# Editing a helical minibinder against ribonuclease VapC

The target is ribonuclease VapC from Cytophagales. Its binding site combines exposed hydrophobic side chains on a strand with neighboring helices and loops that carry polar and charged groups.

Target sequence: MLLLDTNILIDYLRGKQAAIEFIDSANKRRFAVNTVVVLELYNGCLNRAELTKIRRLLNGFMHFELNEAIAQAATRIGHSYALSHSVSAPDALIAATALVYNLELRTANLKDFRMIPGLKLSNALQ

Starting minibinder, 74 residues: NQQRQQQVEENRAFFEEHLRPMGANMMARFEADLAAARATGDPDDVAEAYREFEANRRAYIGQARQFERMLEQQ

A model of the two together, with the target as the first chain:
Amino acid sequence: MLLLDTNILIDYLRGKQAAIEFIDSANKRRFAVNTVVVLELYNGCLNRAELTKIRRLLNGFMHFELNEAIAQAATRIGHSYALSHSVSAPDALIAATALVYNLELRTANLKDFRMIPGLKLSNALQ
Amino acid sequence: NQQRQQQVEENRAFFEEHLRPMGANMMARFEADLAAARATGDPDDVAEAYREFEANRRAYIGQARQFERMLEQQ
Repeated sequence: MLLLDTNILIDYLRGKQAAIEFIDSANKRRFAVNTVVVLELYNGCLNRAELTKIRRLLNGFMHFELNEAIAQAATRIGHSYALSHSVSAPDALIAATALVYNLELRTANLKDFRMIPGLKLSNALQ
Repeated sequence: NQQRQQQVEENRAFFEEHLRPMGANMMARFEADLAAARATGDPDDVAEAYREFEANRRAYIGQARQFERMLEQQ
């Protein structure tokens, strides 16, 4: 099961061929999002048609809500890398979701996550 | 119908293949975290290891229940 970073889904919604082929070639049960990714998609919307398109895209994905386990893991990530890296709160929460649920995180920004121990990563741009 | 029943069983197998390594990783991580916490000699580190395990165990159980509900609604 793959946890998708926000940028992959933005590329899909913008008609980028690589993102369309990646998502449309597989059963949607293989894909996951968390609350952070969903909120980032909604915050990028300009109208009702884009909201409807997001809801249709995410229908059939696994949706992981934030919980105590994710909050604890995200806080540890923030503490561990506060002085050495610029791990944003959204990125910490996305990485924490992947760690708690043993998911592979698919992202275009591997450098933002590869310092986090135990995190399974794959590159979205291939 | 038979097609629906086959899809439910395929989805069940997919969810079980996810849950099995998730549960195993949770237990292995707890044992490693507890051993490391005991090595510090700080009882607060031991308490933290147990608190983190209990949160992860609740997440695991919650995920397993969610998969069962999804299978029942197909």

Binder helix 1 runs past target M1, R29, R30, Y101 and N102. Helix 2 covers target M62, F64 and Y101 and reaches E68 and R76. All structures and outcomes here are predictions, with no affinity measurements behind them. Each variant is built on and compared with the current lead, initially the starting design.

## P to E at position 21

Binder P21, in helix 1, only grazes target N102. Glutamate here is predicted to stabilize the complex greatly, and the variant becomes the current lead. E21 makes the same marginal contact, but binder N11 gains hydrogen bonds to target N27 and R30, and binder Q66 to the target H63 backbone. Proline lacks a backbone NH, so replacing it probably regularizes the helix and seats other residues better.

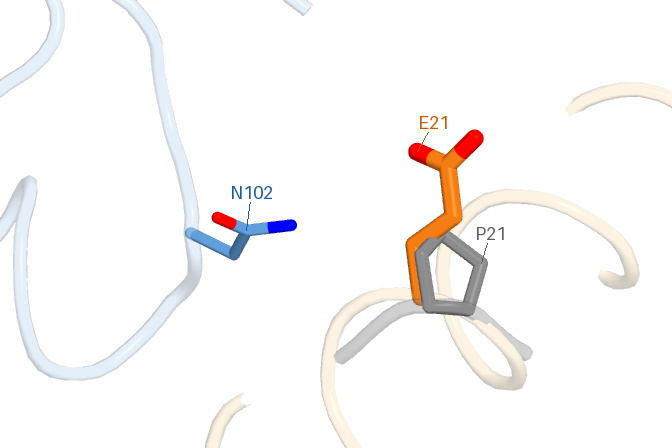
P to E at position 21, with the old side chain in gray, the new in orange and target N102 in blue. In every panel, a dashed line is a polar contact in that particular model; the description keeps to bonds found in a majority of the models.

## F to W at position 14

Binder F14, in helix 1, rests against target M1 and R30. With tryptophan, predicted binding is reduced, so F14 stays. W14 reaches the same partners, suggesting that the larger ring adds bulk without improving the fit.

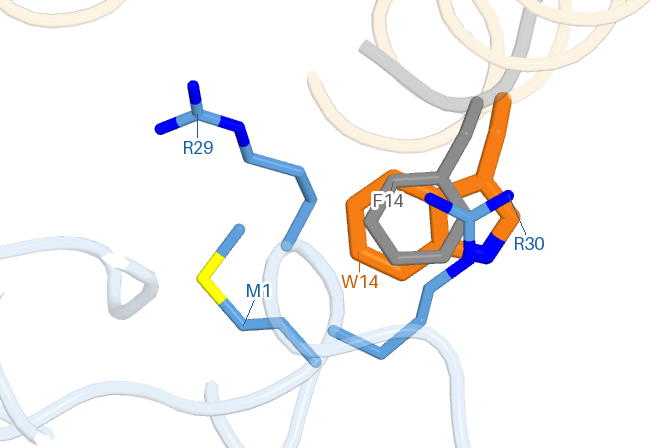
F to W at position 14, with target M1, R29 and R30.

## F to Y at position 15

The binder's neighboring F15 lies against target M62. Tyrosine leaves predicted binding essentially unchanged and is not adopted. Y15 only brushes target R29 and M62, and its hydroxyl apparently finds no useful partner.

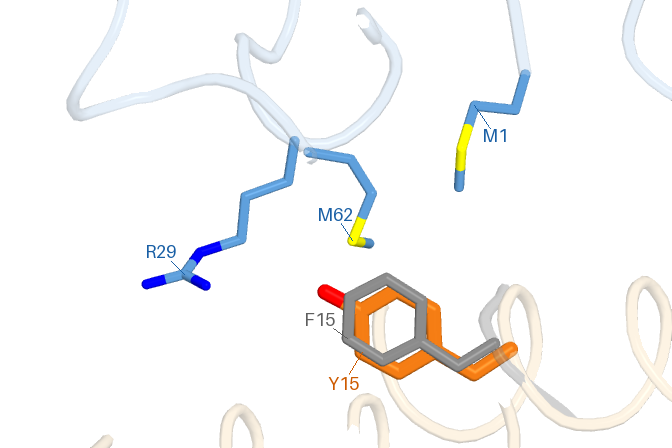
F to Y at position 15, with target M1, R29 and M62.

## M to W at position 22

Binder M22, in helix 1, contacts target Y101. Tryptophan is predicted to destabilize the complex and is set aside. W22 touches target V100, Y101 and N102 and hydrogen-bonds to the V100 backbone. These added contacts do not explain the loss.

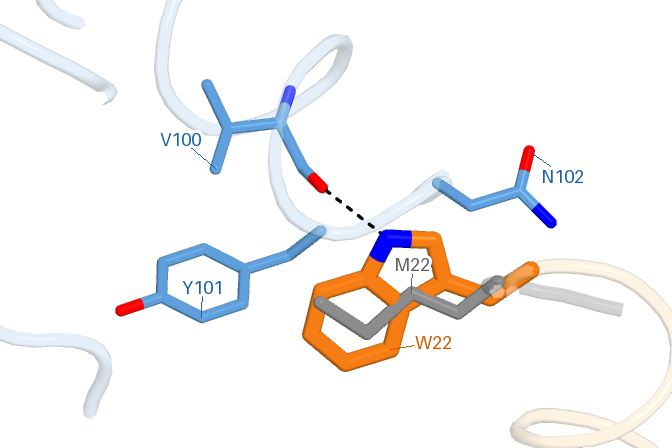
M to W at position 22, with target V100, Y101 and N102.

## H to L at position 18

From helix 1, binder H18 hydrogen-bonds to the backbone of target Y101. Predicted binding is sharply reduced with leucine, and H18 is retained. The variant cannot be placed reliably on the target. Leucine's side chain cannot hydrogen-bond, so the edit may remove a polar anchor.

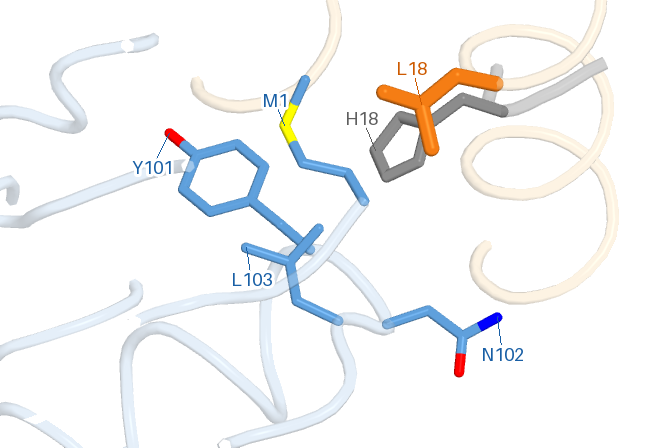
H to L at position 18, with target M1, Y101, N102 and L103.

## F to M at position 14

This edit replaces the binder ring beside target M1 and R30 with a flexible chain. Predicted binding is reduced, and the current lead stands. M14 contacts target R29 instead, while binder N11 loses its bond to target R30. Since tryptophan also falls short, phenylalanine's particular size and shape seem to matter.

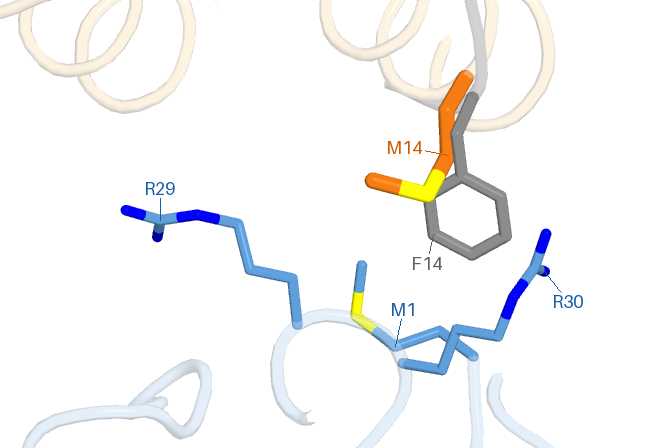
F to M at position 14, with target M1, R29 and R30.

## D to A at position 44 and I to V at position 61

Neither D44 nor I61, both in binder helix 2, consistently touches the target. The pair of edits has little effect on predicted binding and is not kept. A44 and V61 also lack steady contacts, which probably explains the tolerance, although binder Q66 loses its bond to target H63.

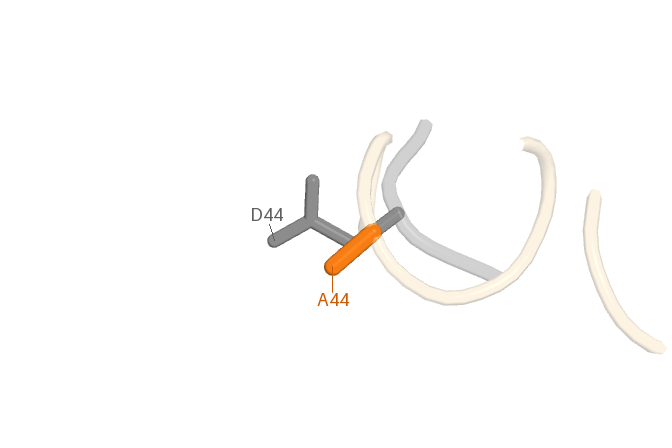
D to A at position 44, with no target residue near enough to draw.

## M to F at position 70

Binder M70, late in helix 2, sits against target R29 and M62. Phenylalanine is predicted to destabilize the complex, so M70 remains. F70 keeps only the M62 contact, and binder N11 loses its bond to target R30 while gaining one to target R29. A rigid ring may span the two partners less readily than methionine.

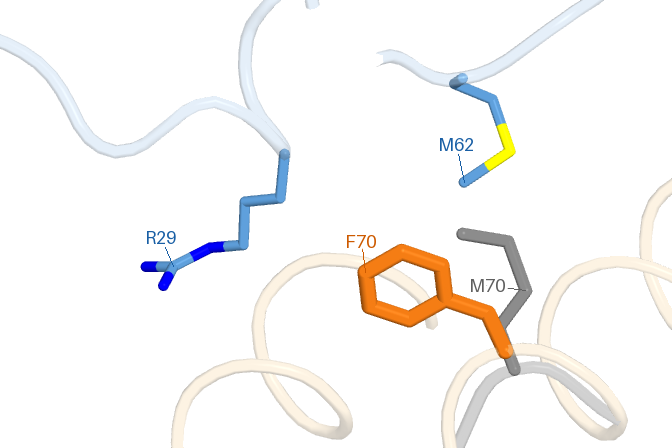
M to F at position 70, with target R29 and M62.

## Q to L at position 63

Binder Q63, in helix 2, lies on the rings of target F64 and Y101. Leucine improves predicted binding and joins the current lead. L63 touches the same rings, and binder N25 gains a hydrogen bond to target N102. A nonpolar side chain likely suits this aromatic patch because burying it avoids the cost of stripping water from an amide.

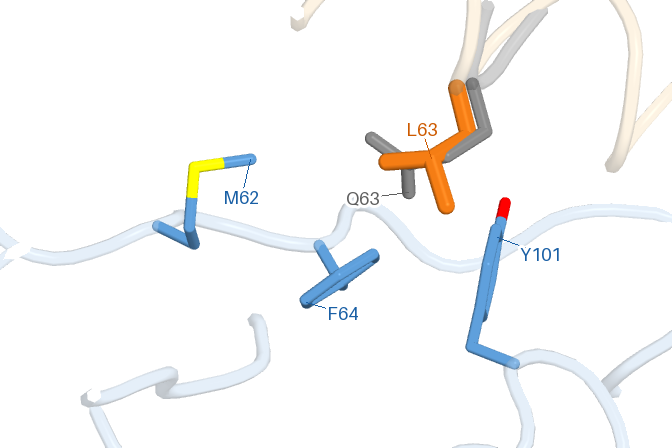
Q to L at position 63, with target M62, F64 and Y101.

## N to R at position 56

Binder N56, in helix 2, lightly touches target A69 and V100. Arginine is predicted to destabilize the complex severely and is dropped. No dependable binding arrangement emerges. Crowding or repulsion from nearby target R76 is plausible, but there are no contacts to confirm either.

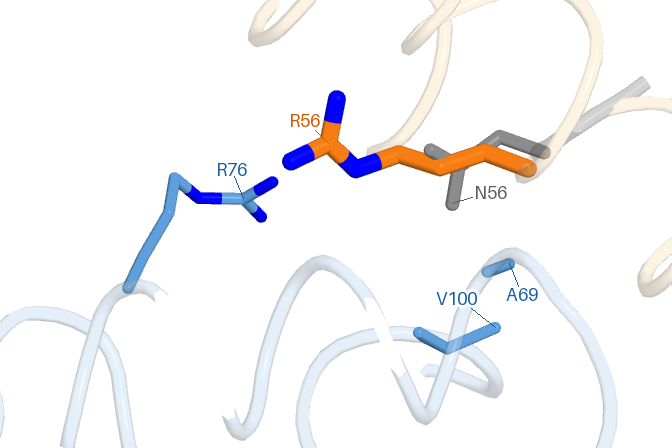
N to R at position 56, overlaid on the earlier design's pose, with target A69, R76 and V100.

## M to F at position 22 and E to H at position 52

Binder M22 now contacts target Y101 and N102, while binder E52, in helix 2, forms a salt bridge with target R76. Together the edits greatly reduce predicted binding, and neither is kept. F22 meets target V100 and Y101, H52 meets target Q72, and both the salt bridge and binder N25's hydrogen bond disappear. Losing the charge pair may contribute, but the two effects cannot be separated.

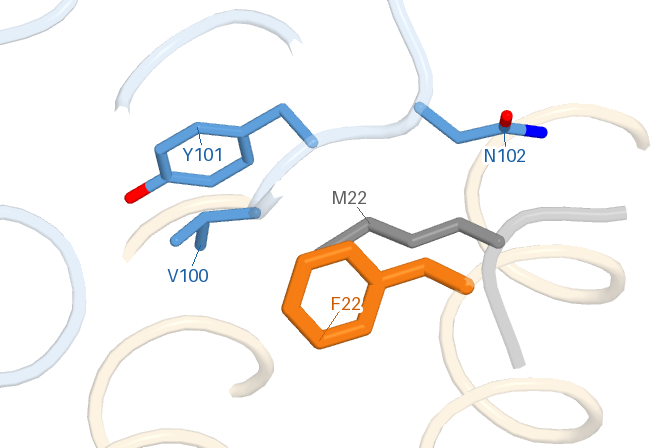
M to F at position 22, with target V100, Y101 and N102.

## M to W at position 70

Binder M70 still spans target R29 and M62. Predicted binding is reduced with tryptophan, leaving the current lead in place. W70 keeps both partners and adds target F61, so the contacts alone give no explanation. Both aromatic replacements fare worse, hinting that flexibility matters here.

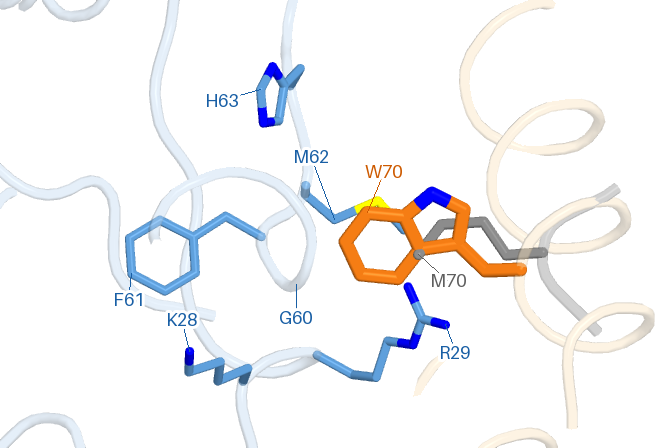
M to W at position 70, with target residues including R29, F61 and M62.

## M to I at position 22 and A to L at position 55

Binder M22 touches target Y101 and N102, and binder A55, in helix 2, touches target E68 and A69. The combination is predicted to destabilize the complex and is discarded. I22 retains only Y101, while L55 additionally reaches target Q72. Isoleucine's lower helix propensity or leucine's extra bulk could be responsible.

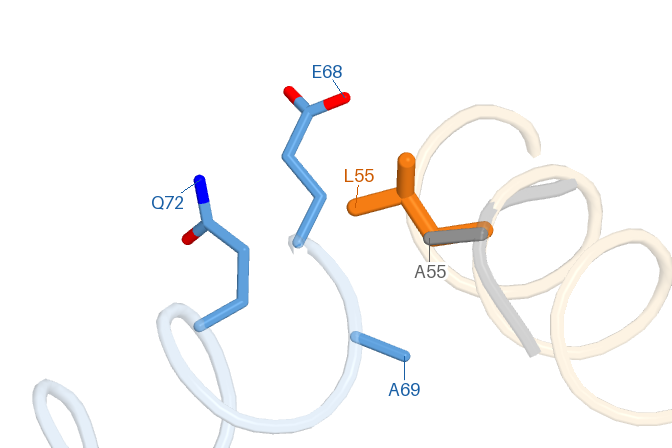
A to L at position 55, with target E68, A69 and Q72.

## E to D at position 52

This edit shortens the binder side chain that pairs with target R76. Predicted binding is about the same, and E52 stays. D52 preserves the salt bridge, suggesting that charge matters more than reach.

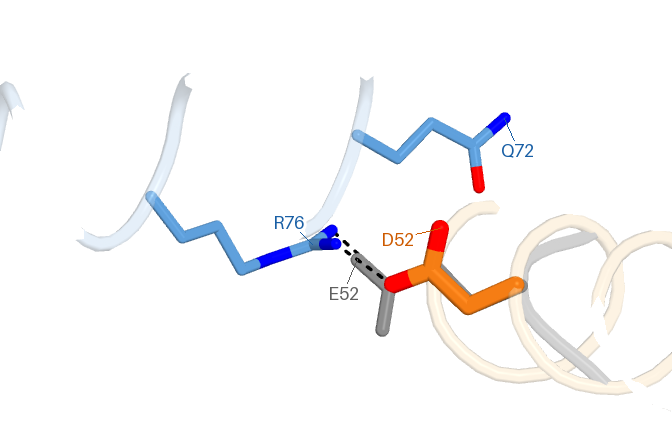
E to D at position 52, with target Q72 and R76.

## N to S at position 11 and F to E at position 14

Binder N11, in helix 1, hydrogen-bonds to target N27 and R30 and leans on target R29, while binder F14 contacts target M1 and R30. The variant shows reduced predicted binding and is not pursued. S11 has no steady contact, and E14 forms a salt bridge with target R30. That charge pair apparently cannot offset the combined loss of packing and hydrogen bonds.

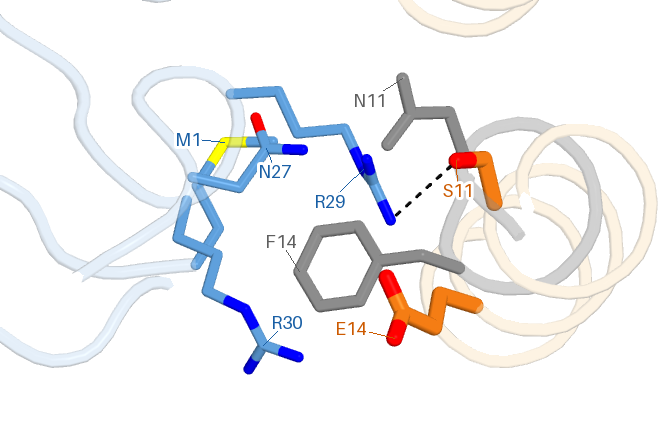
N to S at position 11 and F to E at position 14, with target M1, N27, R29 and R30.

## N to Y at position 11

Here only binder N11, the partner of target N27, R29 and R30, is replaced. Tyrosine is predicted to destabilize the complex, so N11 remains. The binder adopts a different pose, with Y11 hydrogen-bonding to the backbone of target A74 and T75 and touching A74, A89 and L93. The ring may fit poorly in the original polar network.

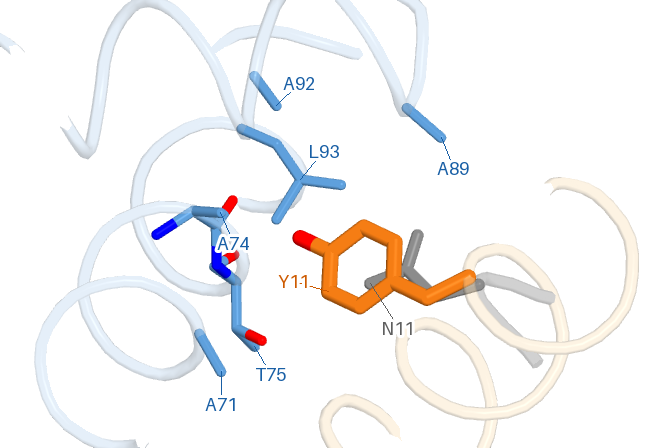
N to Y at position 11, with the old binder overlaid on the new pose near target A74, T75, A89 and L93.

## F to Y at position 15 and F to M at position 67

In the current lead, F15 contacts target R29, and F67, in helix 2, contacts target M1 and M62. Predicted binding is improved, and both edits are carried forward. Y15 touches target M1, R29 and M62, while M67 keeps M62. Target R29 gains a hydrogen bond with the binder M70 backbone and a contact with binder Q74, although binder N25 loses its bond to target N102. Tyrosine alone was neutral in an earlier lead, so M67 may make room for it, but that edit is never tested alone.

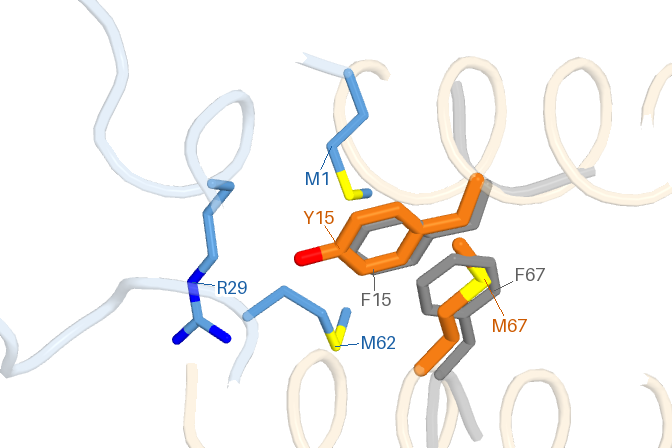
F to Y at position 15 and F to M at position 67, with target M1, R29 and M62.

## What this target wants from a binder

The best design carries Y15, E21, L63 and M67, and its predicted binding is greatly improved over the start.

Final sequence: NQQRQQQVEENRAFYEEHLREMGANMMARFEADLAAARATGDPDDVAEAYREFEANRRAYIGLARQMERMLEQQ

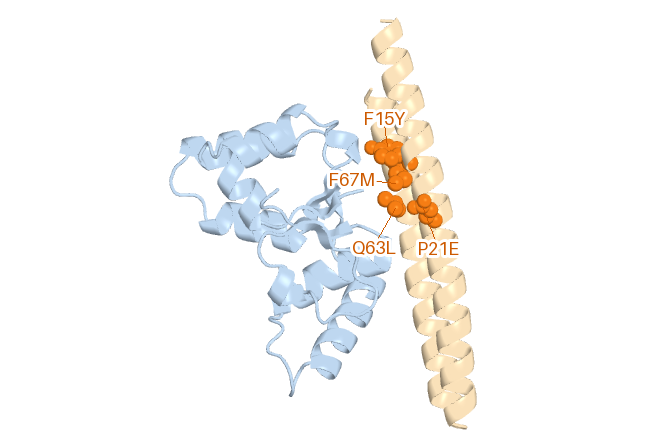
The final complex, with the target in pale blue, the binder in pale orange and side chains that differ from the start as orange spheres.

On binder helix 1, the predictions favor hydrogen-bonding side chains at two points: N11 for target N27 and R30, and H18 for the target Y101 backbone. They also favor phenylalanine at 14, flexible methionine at 22, and helix-compatible glutamate at 21.

On helix 2, they favor nonpolar leucine at 63 against target F64 and Y101, and methionines at 67 and 70 against target M62, with M67 supported only alongside binder Y15. Either acidic residue at 52 pairs with target R76. Binder R58 pairs with target E68, although its importance is untested.

The predictions argue against proline at 21, leucine at 18, arginine at 56, tryptophan at 14, and aromatic replacements at 11, 22 or 70. Touching more of this target is not enough: a side chain's shape and polarity need to match the patch it faces.